The target is human ENPP4: LPPKLLLVSFDGFRADYLKNYEFPHLQNFIKEGVLVEHVKNVFITKTFPNHYSIVTGLYEESHGIVANSMYDAVTKKHFSDSNDKDPFWWNEAVPIWVTNQLQENRSSAAAMWPGTDVPIHDTISSYFMNYNSSVSFEERLNNITMWLNNSNPPVTFATLYWEEPDASGHKYGPEDKENMSRVLKKIDDLIGDLVQRLKMLGLWENLNVIITSDHGMTQCSQDRLINLDSCIDHSYYTLIDLSPVAAILPKINRTEVYNKLKNCSPHMNVYLKEDIPNRFYYQHNDRIQPIILVADEGWTIVLNESSQKLGDHGYDNSLPSMHPFLAAHGPAFHKGYKHSTINIVDIYPMMCHILGLKPHPNNGTFGHTKCLLVDQWCI

The starting nanobody, numbered sequentially like the target, was: EVQLVESGGGVVQPGRSLRLSCAASGFTFSRYAMHWVRQAPGKGLEWIGNIYHSGSTYYNPSLKSLVTISRDDSTNTLYLQMNSLRAEDTAIYYCARDYWGEARTAFFDYWGKGTLVTVSS

Computed backbone of the complex, before any changes:
């Protein structure tokens, strides 16, 4: 039988939530499988870029989804959460569900993973859901399990996405122990439901399951605002994205705009595109604007107003608060093994190995994840 | 203080047209993408469409032939033109401000109180 893989993301699940809150169901999942305690994600540490990095193995500059908000000056196209379906944005890379779908006698399925309701290189999974945040986790799970169990040709790769704890992290902040405890308990119950459903349907023993996330969350405060309008007249530039990484398209000489911004706040770094630190791998794409502003952790760039968010993400990917975790269970994985750190781009070549797919050129290193797998020698 | 105030709702007969307005204050309106959203009785929120600072508009495919969104940055006003109204268009209509860089979460940081449109003979 062909190997099968279910990839699950709980958006905004900060790695250290595992240490600071109770997860009986997730801990049982880990006990019988593997844990990677920290996944170093890609900069910027936002939802769309990191979900696409997981499934392509590429840094953002290479896969072209460089932020949650993008603008193309030539075509005058906008990208945002409400306007994410134009293949133009997604076609700079080939995600694993496209590669899998094109294999003889295999298909892919998707429940809400970013990009899966878009035909990419004219290919879309045989089974998918159009994004709709109102669809319950139970319905998403029911569709995924139905497709895994009843499809011809068989579904061998499936994705499932859930919006929490990201939504609650923005609303309450990660330091709100009472509200976050309630939210995280509900997520653990959903993981219990997932495992129980797979067992009841006879899928559990022969399905590889990865549970991961795209980024963490840090606490924000009204005491930590950077007022961009205090530093520069808004007529001098077009704002493409605001916080915590602002994307600035100058309307006047770029050096003049840079000079007005460089001393705006000690809590913000201002980069000309060519001066963006090499460790971000965030330079070589036309969708990255000529100037970016990077706020320090917990600081919010605003336009002369207060902020409604109590938690946020998007900051420097070296920050532990921005890191998610990865847990996995199934016939490909060891039992009871813990690993400290991988890069988020390493997940793609590992998944390709599990599925017997030839990976496209990518930034991942298979060697970083081979200790998780039963068919590999760790040393 | 950011405020959004919708107006222009009321009772209207089927087949007629209606234009809703949203007056914005307390922020630099011209810099934000703005949205219209509605909620019919007993139903969830339904996104109607948006308009970016550039003037580019995007619409819910099920509604695109029936609605037009425009903005006047000189008066800080967002508009929704609705044509050929049907009973199922009865709803509370809200304007909402997009917050930069959000994905897959509740991504409107400010909402108006809404204006009721009732399509009834």
């Amino acid at each position: 039988l062909p190997p099968k893989l279910l990839l699950v993301s709980f958006d905004g699940f900060r790695a250290d939530y595992l240490k600071n809150y109770e997860f009986p169901h997730l801990q049982n999942f880990i006990k019988e499988g593997v844990l990677v305690e920290h996944v170093k994600n890609v900069f910027i540490t936002k939802t769309f870029p990191n979900h696409y990095s997981i499934v392509t193995g590429l840094y953002e500059e290479s896969h072209g989804i460089v932020a949650n908000s993008m603008y193309d000056a030539v075509t005058k196209k906008h990208f945002s959460d409400s306007n994410d379906k134009d293949p133009f944005w997604w076609n700079e890379a080939v995600p694993i569900w496209v590669t899998n779908q094109l294999q003889e006698n295999r298909s892919s399925a998707a429940a809400m993973w970013p990009g899966t309701d878009v035909p990419i290189h004219d290919t879309i999974s045989s089974y998918f859901m159009n994004y709709n945040s109102s669809v319950s986790f139970e319905e998403r799970l029911n569709n995924i399990t139905m497709w895994l169990n009843n499809s011809n040709p068989p579904v061998t790769f499936a994705t499932l996405y859930w919006e929490e704890p990201d939504a609650s992290g923005h609303k309450y902040g990660p330091e709100d122990k009472e509200n976050m405890s309630r939210v995280l308990k509900k997520i653990d119950d959903l993981i219990g439901d997932l495992v129980q459903r797979l067992k009841m349907l006879g899928l559990w023993e022969n399905l590889n399951v990865i549970i991961t996330s795209d980024h963490g969350m840090t606490q924000c405060s009204q005491d930590r605002l950077i007022n961009l309008d205090s530093c520069i007249d808004h007529s001098y530039y077009t704002l493409i994205d605001l916080s915590p990484v602002a994307a600035i398209l100058p309307k006047i000489n770029r050096t003049e705009v840079y000079n007005k911004l460089k001393n705006c706040s000690p809590h913000m770094n201002v980069y000309l595109k060519e001066d963006i630190p090499n460790r971000f791998y965030y330079q070589h794409n036309d969708r990255i604007q000529p100037i970016i502003l990077v706020a320090d952790e917990g600081w919010t760039i605003v336009l002369n107003e207060s902020s409604q968010k109590l938690g946020d993400h998007g900051y420097d990917n070296s920050l532990p608060s921005m890191h998610p975790f990865l847990a996995a269970h199934g016939p490909a994985f060891h039992k009871g093994y813990k690993h400290s750190t991988i890069n988020i781009v390493d997940i793609y070549p590992m998944m390709c190995h599990i599925l017997g797919l030839k990976p496209h050129p990518n930034n991942g290193t298979f060697g970083h994840t081979k200790c998780l797998l039963v068919d590999q020698w760790c040393i | 203080e950011v405020q959004l105030v919708e107006s222009g709702g009321g009772v209207v007969q089927p087949g007629r047209s209606l234009r809703l307005s949203c007056a914005a204050s307390g922020f630099t309106f011209s810099r934000y993408a703005m949205h219209w959203v509605r909620q019919a009785p007993g139903k969830g929120l339904e996104w109607i469409g948006n308009i970016y600072h550039s003037g580019s508009t995007y619409y819910n495919p099920s509604l695109k032939s029936l609605v037009t969104i425009s903005r006047d940055d000189s008066t800080n006003t967002l508009y929704l033109q609705m044509n050929s109204l049907r009973a199922e268009d009865t709803a509370i209509y809200y304007c909402a401000r997009d917050y930069w860089g959000e994905a897959r979460t509740a991504f409107f940081d400010y909402w108006g109180k809404g204006t009721l449109v009732t399509v009834s003979s």

All structures and binding outcomes here are computational predictions, and none has been measured.

## Design 1

The opening pair of replacements, p.Tyr99Phe/p.Ala106Ser in CDR3, was predicted to bind slightly more tightly and became the running best. Binder residue 99 shed its hydroxyl but still rested against target Lys309, while residue 106 made no lasting contact in either form. Nearby, binder Trp100 gained packing with target Asp241. Neither replacement could be credited alone.

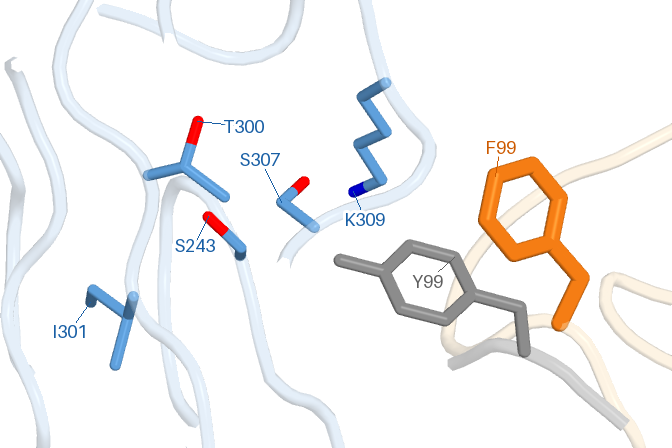
The p.Tyr99Phe replacement, with the old side chain gray, the new one orange, and target residues including Ser307 and Lys309 blue. The close-ups each come from a single predicted structure, whose polar contacts are dashed; the description keeps to bonds found in a majority of the models.

## Design 2

With p.Phe99Tyr/p.Ala103Gly, predicted binding was essentially unchanged, so the running best stayed. Removing the methyl group of binder Ala103 loosened its fit against target Thr47, Phe48 and Asn68. New hydrogen bonds, from binder Ser56 to the target's Lys76 backbone and from binder Ser106 to target Asp81, may have compensated.

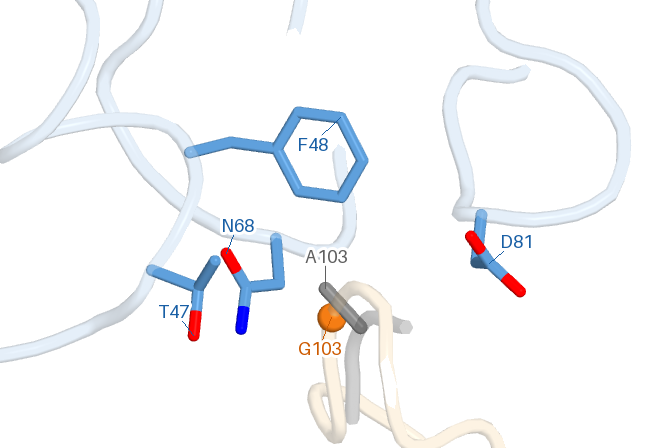
The p.Ala103Gly replacement beside target Thr47, Phe48, Asn68 and Asp81.

## Design 3

The combination p.Ala33Ser/p.Phe99Tyr was predicted to bind slightly more weakly and was dropped. Neither side chain at CDR1 position 33 engaged the target steadily, and either ring at binder position 99 lay against target Lys309. Binder Tyr32 even gained a hydrogen bond to target Glu305, so the contacts left the decline unexplained.

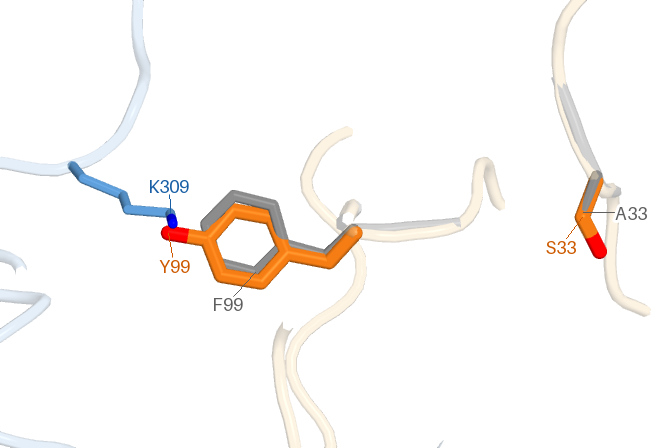
The p.Ala33Ser/p.Phe99Tyr replacements with target Lys309.

## Design 4

Next came p.Ser56His/p.Trp100Asn, which was predicted to bind more weakly and was not kept. In CDR3, the broad indole of Trp100 had covered target Leu239, Ile240, Asp241 and Leu242. Asparagine touched target Ser69 and Asp241 and hydrogen-bonded to the Ile240 backbone, but gave up both leucines. Losing that nonpolar cover was a plausible cause, although CDR2's His56, now against target His78, may also have mattered.

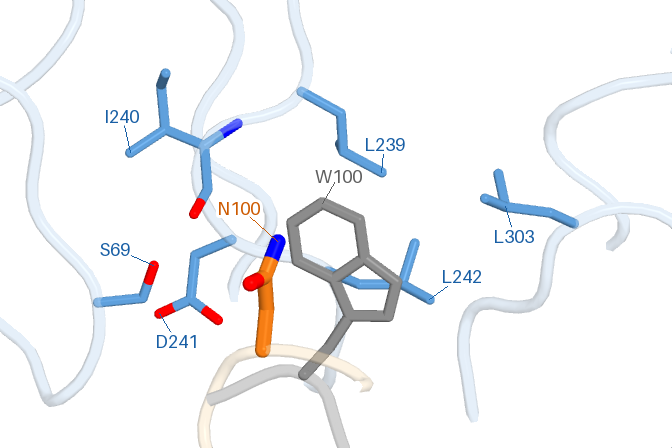
The p.Trp100Asn replacement among target Ser69, Leu239 through Leu242, and Leu303.

## Design 5

Predicted binding held level with p.Asn50Glu/p.Phe99Tyr, and the running best stood. Glutamate at CDR2 position 50 hydrogen-bonded to target Ser82 as asparagine had, and binder Tyr99 preserved the contact with target Lys309. The extra length and charge appeared to be tolerated.

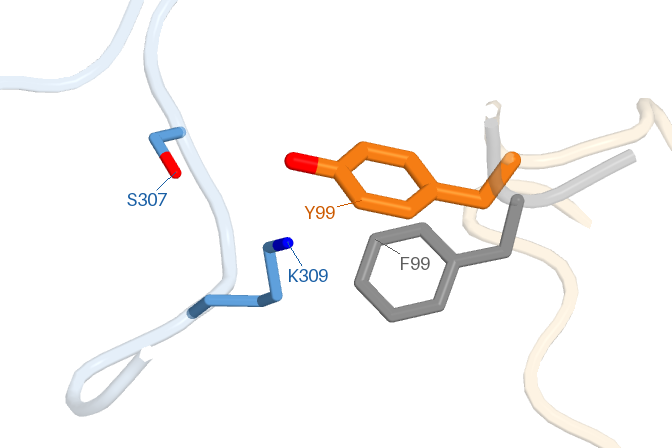
The p.Phe99Tyr replacement near target Ser307 and Lys309.

## Design 6

The design carrying p.Asn50Ser/p.Phe99Tyr was predicted to bind more tightly and took over as the running best. The binder's shorter Ser50 lost the hydrogen bond to target Ser82, and its Tyr99 now met target Leu242 instead of Lys309. Binder Thr28, His53 and Ser56 picked up target His234, Tyr71 and the Lys76 backbone, respectively. Only position 50 distinguished this from design 5, suggesting that here a small residue let the nanobody settle differently.

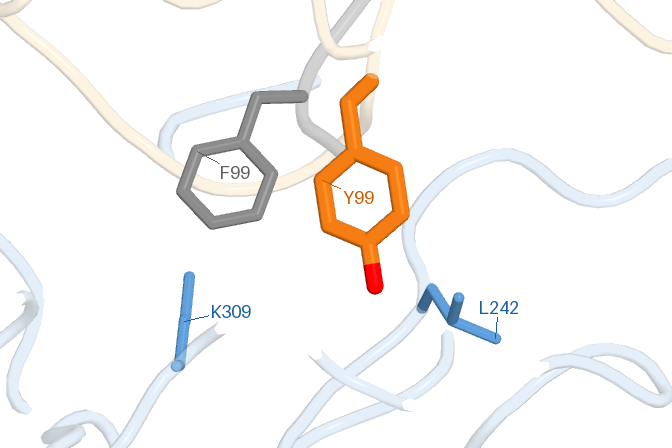
The p.Phe99Tyr replacement with target Leu242 and Lys309.

## Design 7

After p.Ser50Asn/p.Tyr52His, both in CDR2, the nanobody was predicted to bind more weakly, and the pair was discarded. Binder Asn50 recovered its bond to target Ser82. Binder His52 still lay against target His78 but lacked tyrosine's hydrogen bond to target Ser80, and neighbouring binder residues 53 and 54 lost contacts too. A looser CDR2 probably outweighed the recovered bond.

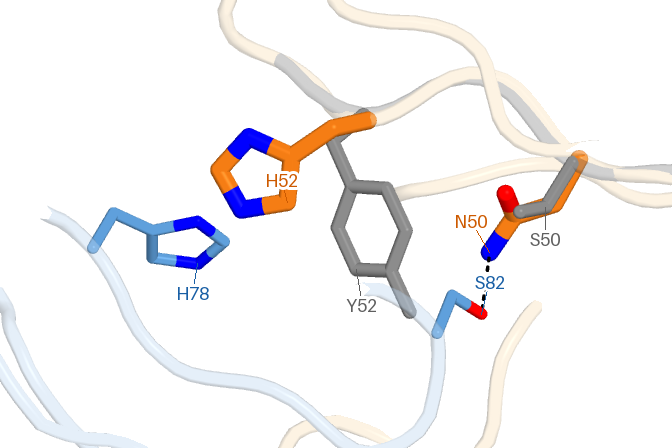
The p.Ser50Asn/p.Tyr52His replacements near target His78 and Ser82, with the old binder overlaid on the new pose.

## Design 8

Five replacements together, p.Ser30His/p.Ser50Asn/p.Ser54Thr/p.Gly55Asp/p.Asp98His, gave a new running best, predicted to bind more tightly. In CDR1, His30 reached target His234, where serine had made no stable contact. In CDR2, Asn50 and Tyr52 both formed hydrogen bonds to target Asn83, and Thr54 added packing on target His78 while retaining serine's hydrogen bond. Binder Asp55 found no steady partner, and binder His98 only grazed target Ser80 and Ser82. The gain could be assigned only to the set.

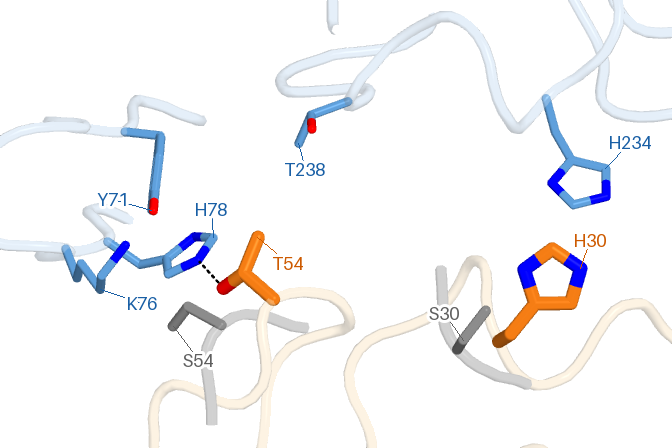
The p.Ser30His/p.Ser54Thr replacements with target residues including Tyr71, His78 and His234.

## Design 9

The single replacement p.Ala103Lys made no appreciable difference to predicted binding and was not adopted. Alanine in CDR3 had nestled against target Thr47, Phe48, Asn68 and Asp81, whereas the long lysine merely brushed Asp81. Binder Glu102 gained hydrogen bonds to target Thr47 and Asn68, perhaps offsetting the loss, though it also approached the like charge of target Asp11.

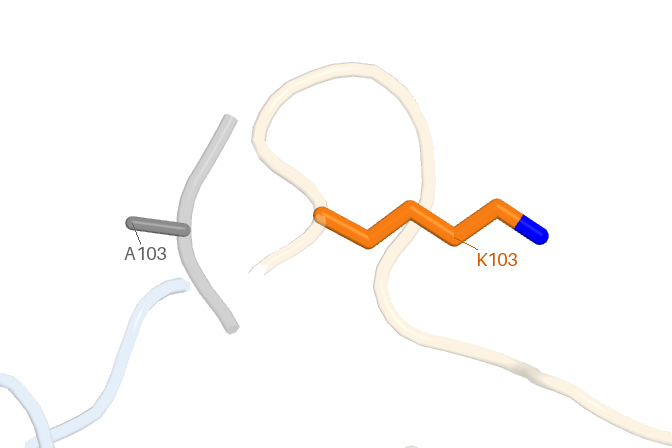
The p.Ala103Lys replacement, with the old binder overlaid on the new pose and no target residue near enough to draw.

## Design 10

With p.Tyr52Arg, the nanobody was predicted to bind far more weakly, so tyrosine stayed. Its ring had packed against target His78 and Asn83, with hydrogen bonds to Ser80 and Asn83. Arginine engaged only His78, and binder Asn50 also lost its bond to target Asn83. A flexible, charged chain apparently could not stand in for a rigid ring tipped with a hydroxyl.

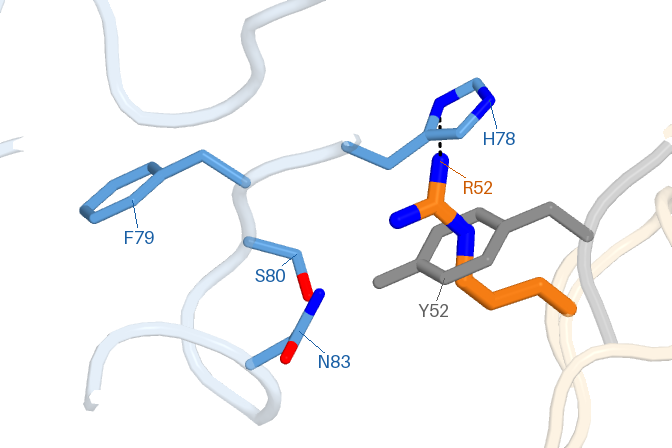
The p.Tyr52Arg replacement beside target His78, Phe79, Ser80 and Asn83.

## Design 11

Slightly tighter binding was predicted for p.His30Asp, which became the running best. At this CDR1 position, packing against target His234 gave way to a hydrogen bond, a natural pairing for a carboxylate and a histidine. Binder Thr28 gained contacts with target Asp229 and His234, and binder Arg31 with target Leu239. Losing the salt bridge between binder Glu102 and target Lys309 may have limited the benefit.

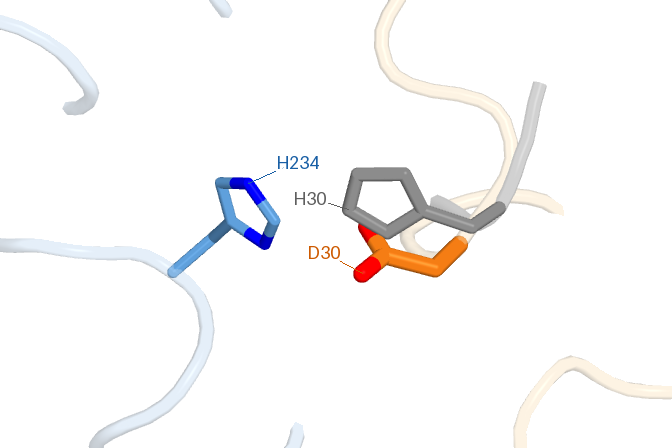
The p.His30Asp replacement next to target His234.

## Design 12

The pair p.Asp30Ser/p.Phe107Ala was predicted to bind about as tightly as the running best, which remained in place. Binder Ser30 lost the bond to target His234, and Ala107 in CDR3 scarcely reached target Asp81 and Ser82, where phenylalanine had packed. In possible compensation, framework Trp47 met target Ser82, and the backbone of binder Gly101 bonded to target Lys46 and Asn68.

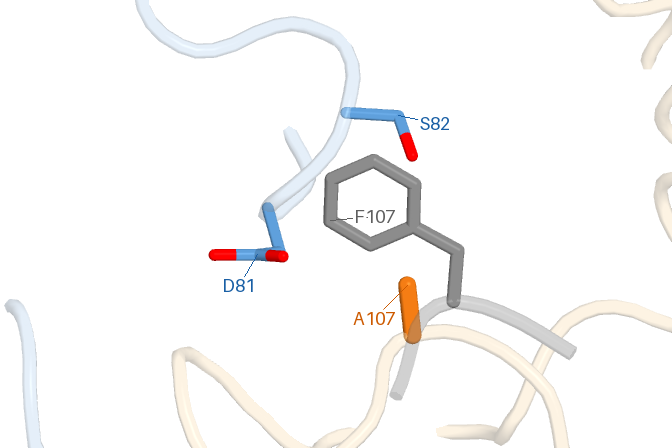
The p.Phe107Ala replacement by target Asp81 and Ser82.

## Design 13

For p.Thr54Asp/p.Phe107Ala, predicted binding was again level, and neither replacement was retained. Binder Asp54 kept threonine's hydrogen bond and packing with target His78 but let go of Tyr71. As the ring at binder position 107 disappeared, framework Trp47 once more met target Ser82, suggesting that the ring was dispensable.

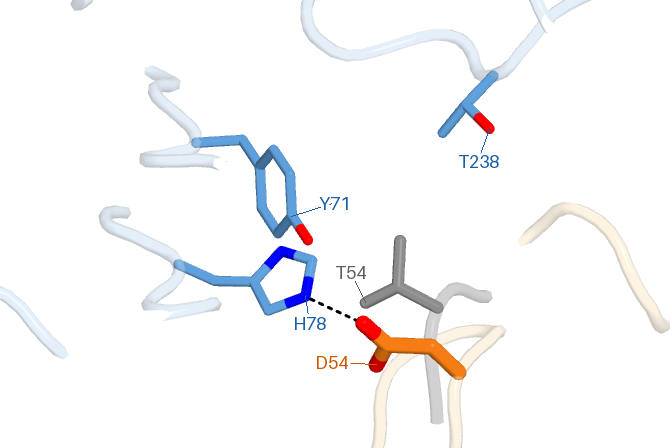
The p.Thr54Asp replacement with target Tyr71, His78 and Thr238.

## Design 14

Combining p.Asp30Ser/p.Tyr99Ile left predicted binding much the same and the running best intact. Binder Tyr99 had only skimmed target Lys309, and isoleucine made no lasting contact. Binder Ser30 again lost the bond to target His234, possibly balanced by the returning backbone bonds of binder Gly101 and salt bridge of binder Glu102.

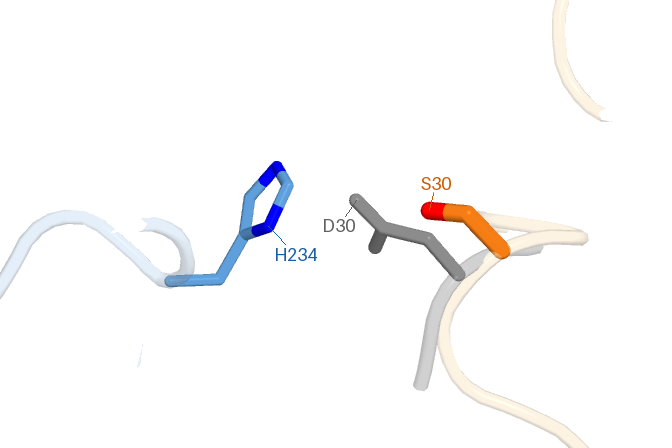
The p.Asp30Ser replacement near target His234.

## Design 15

Two CDR1 replacements, p.Thr28Asp/p.Asp30Ser, were predicted to make the nanobody bind slightly more weakly and were set aside. Binder Thr28 had hydrogen-bonded to target Asp229, and binder Asp30 to target His234. Both bonds went, leaving only glancing contact with His234. Aspartate, unlike threonine, normally has no side-chain hydrogen to donate to a carboxylate, which may have contributed.

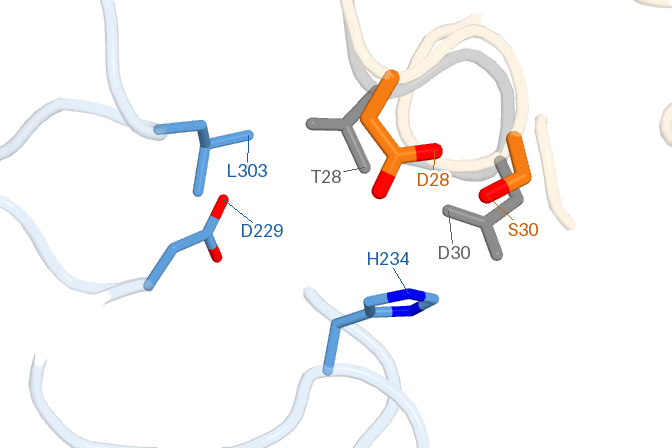
The p.Thr28Asp/p.Asp30Ser replacements with target Asp229, His234 and Leu303.

## Design 16

The trio p.Thr54Asp/p.Tyr99Val/p.Phe107Ser was predicted to bind more tightly and became the running best. Binder Asp54 kept only the hydrogen bond to target His78. In CDR3, Val99 had no steady partner, and Ser107 lightly touched target Asp81 and Ser82. Meanwhile binder Trp47, Trp100 and Gly101 gained contacts with target Ser82, Leu303 and Lys46, respectively, although binder Thr28 and Asp30 lost their hydrogen bonds. Removing two bulky rings may have helped CDR3 settle, but similar removals made separately in designs 12 to 14 had brought no gain.

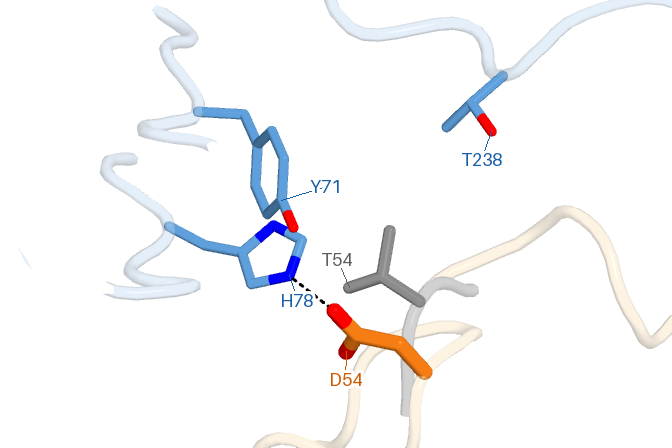
The p.Thr54Asp replacement among target Tyr71, His78 and Thr238.

## Design 17

On its own, p.Tyr52His gave a design predicted to bind more weakly, which was not carried forward. Histidine preserved packing with target His78 but lost the hydrogen bonds to Ser80 and Asn83, while binder Asn50 switched from target Asn83 to Ser82. This supported the inference that a ring alone was insufficient and that tyrosine's reach and hydroxyl mattered.

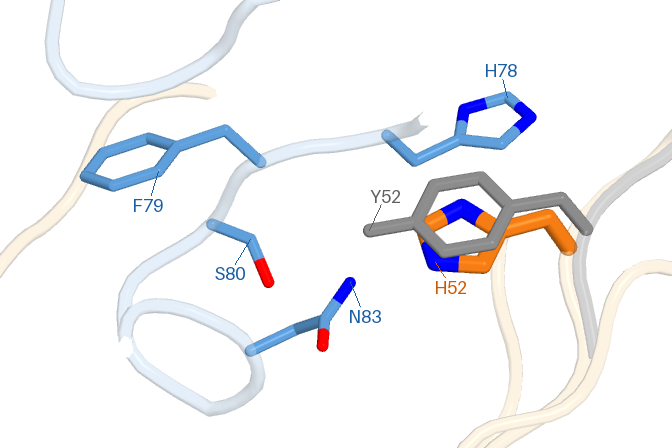
The p.Tyr52His replacement beside target His78, Phe79, Ser80 and Asn83.

## What the predictions favored

Design 16 was the overall best, predicted to bind far more tightly than the starting nanobody. Its net replacements were p.Ser30Asp/p.Ser54Asp/p.Gly55Asp/p.Asp98His/p.Tyr99Val/p.Ala106Ser/p.Phe107Ser.

Its sequence was: EVQLVESGGGVVQPGRSLRLSCAASGFTFDRYAMHWVRQAPGKGLEWIGNIYHDDSTYYNPSLKSLVTISRDDSTNTLYLQMNSLRAEDTAIYYCARHVWGEARTSSFDYWGKGTLVTVSS

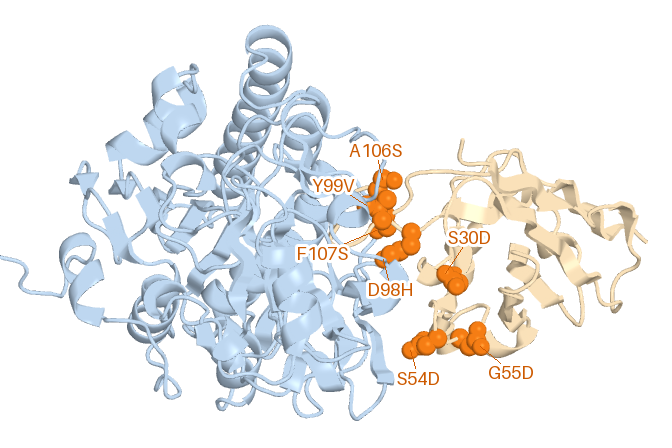
The whole final complex, with the target pale blue, the binder pale orange, and side chains that differ from the start as orange spheres.

The predictions most clearly favored tyrosine at binder position 52, against target His78 and bonded to Ser80 and Asn83, supported by small polar side chains at binder positions 50 and 54. They also appeared to favor a large aromatic at binder position 100, over target Leu239 and Leu242, though that evidence came from a paired replacement. At binder position 30, aspartate had a slight edge over histidine.

Charged binder residues that were never varied also carried the modelled interface. Arg31 paired with target Asp229, Arg97 with target Glu305, and Glu102 with target Lys309. Binder Arg104 bridged target Asp81 and Asp84 while lying against Phe48, Tyr131 and Tyr161.

Binder positions 99 and 107 needed no aromatic ring, and position 103 tolerated varied sizes. The predictions argued against histidine or arginine at binder position 52 and, more tentatively, against asparagine at 100 or an acidic residue at 28, near target Asp229.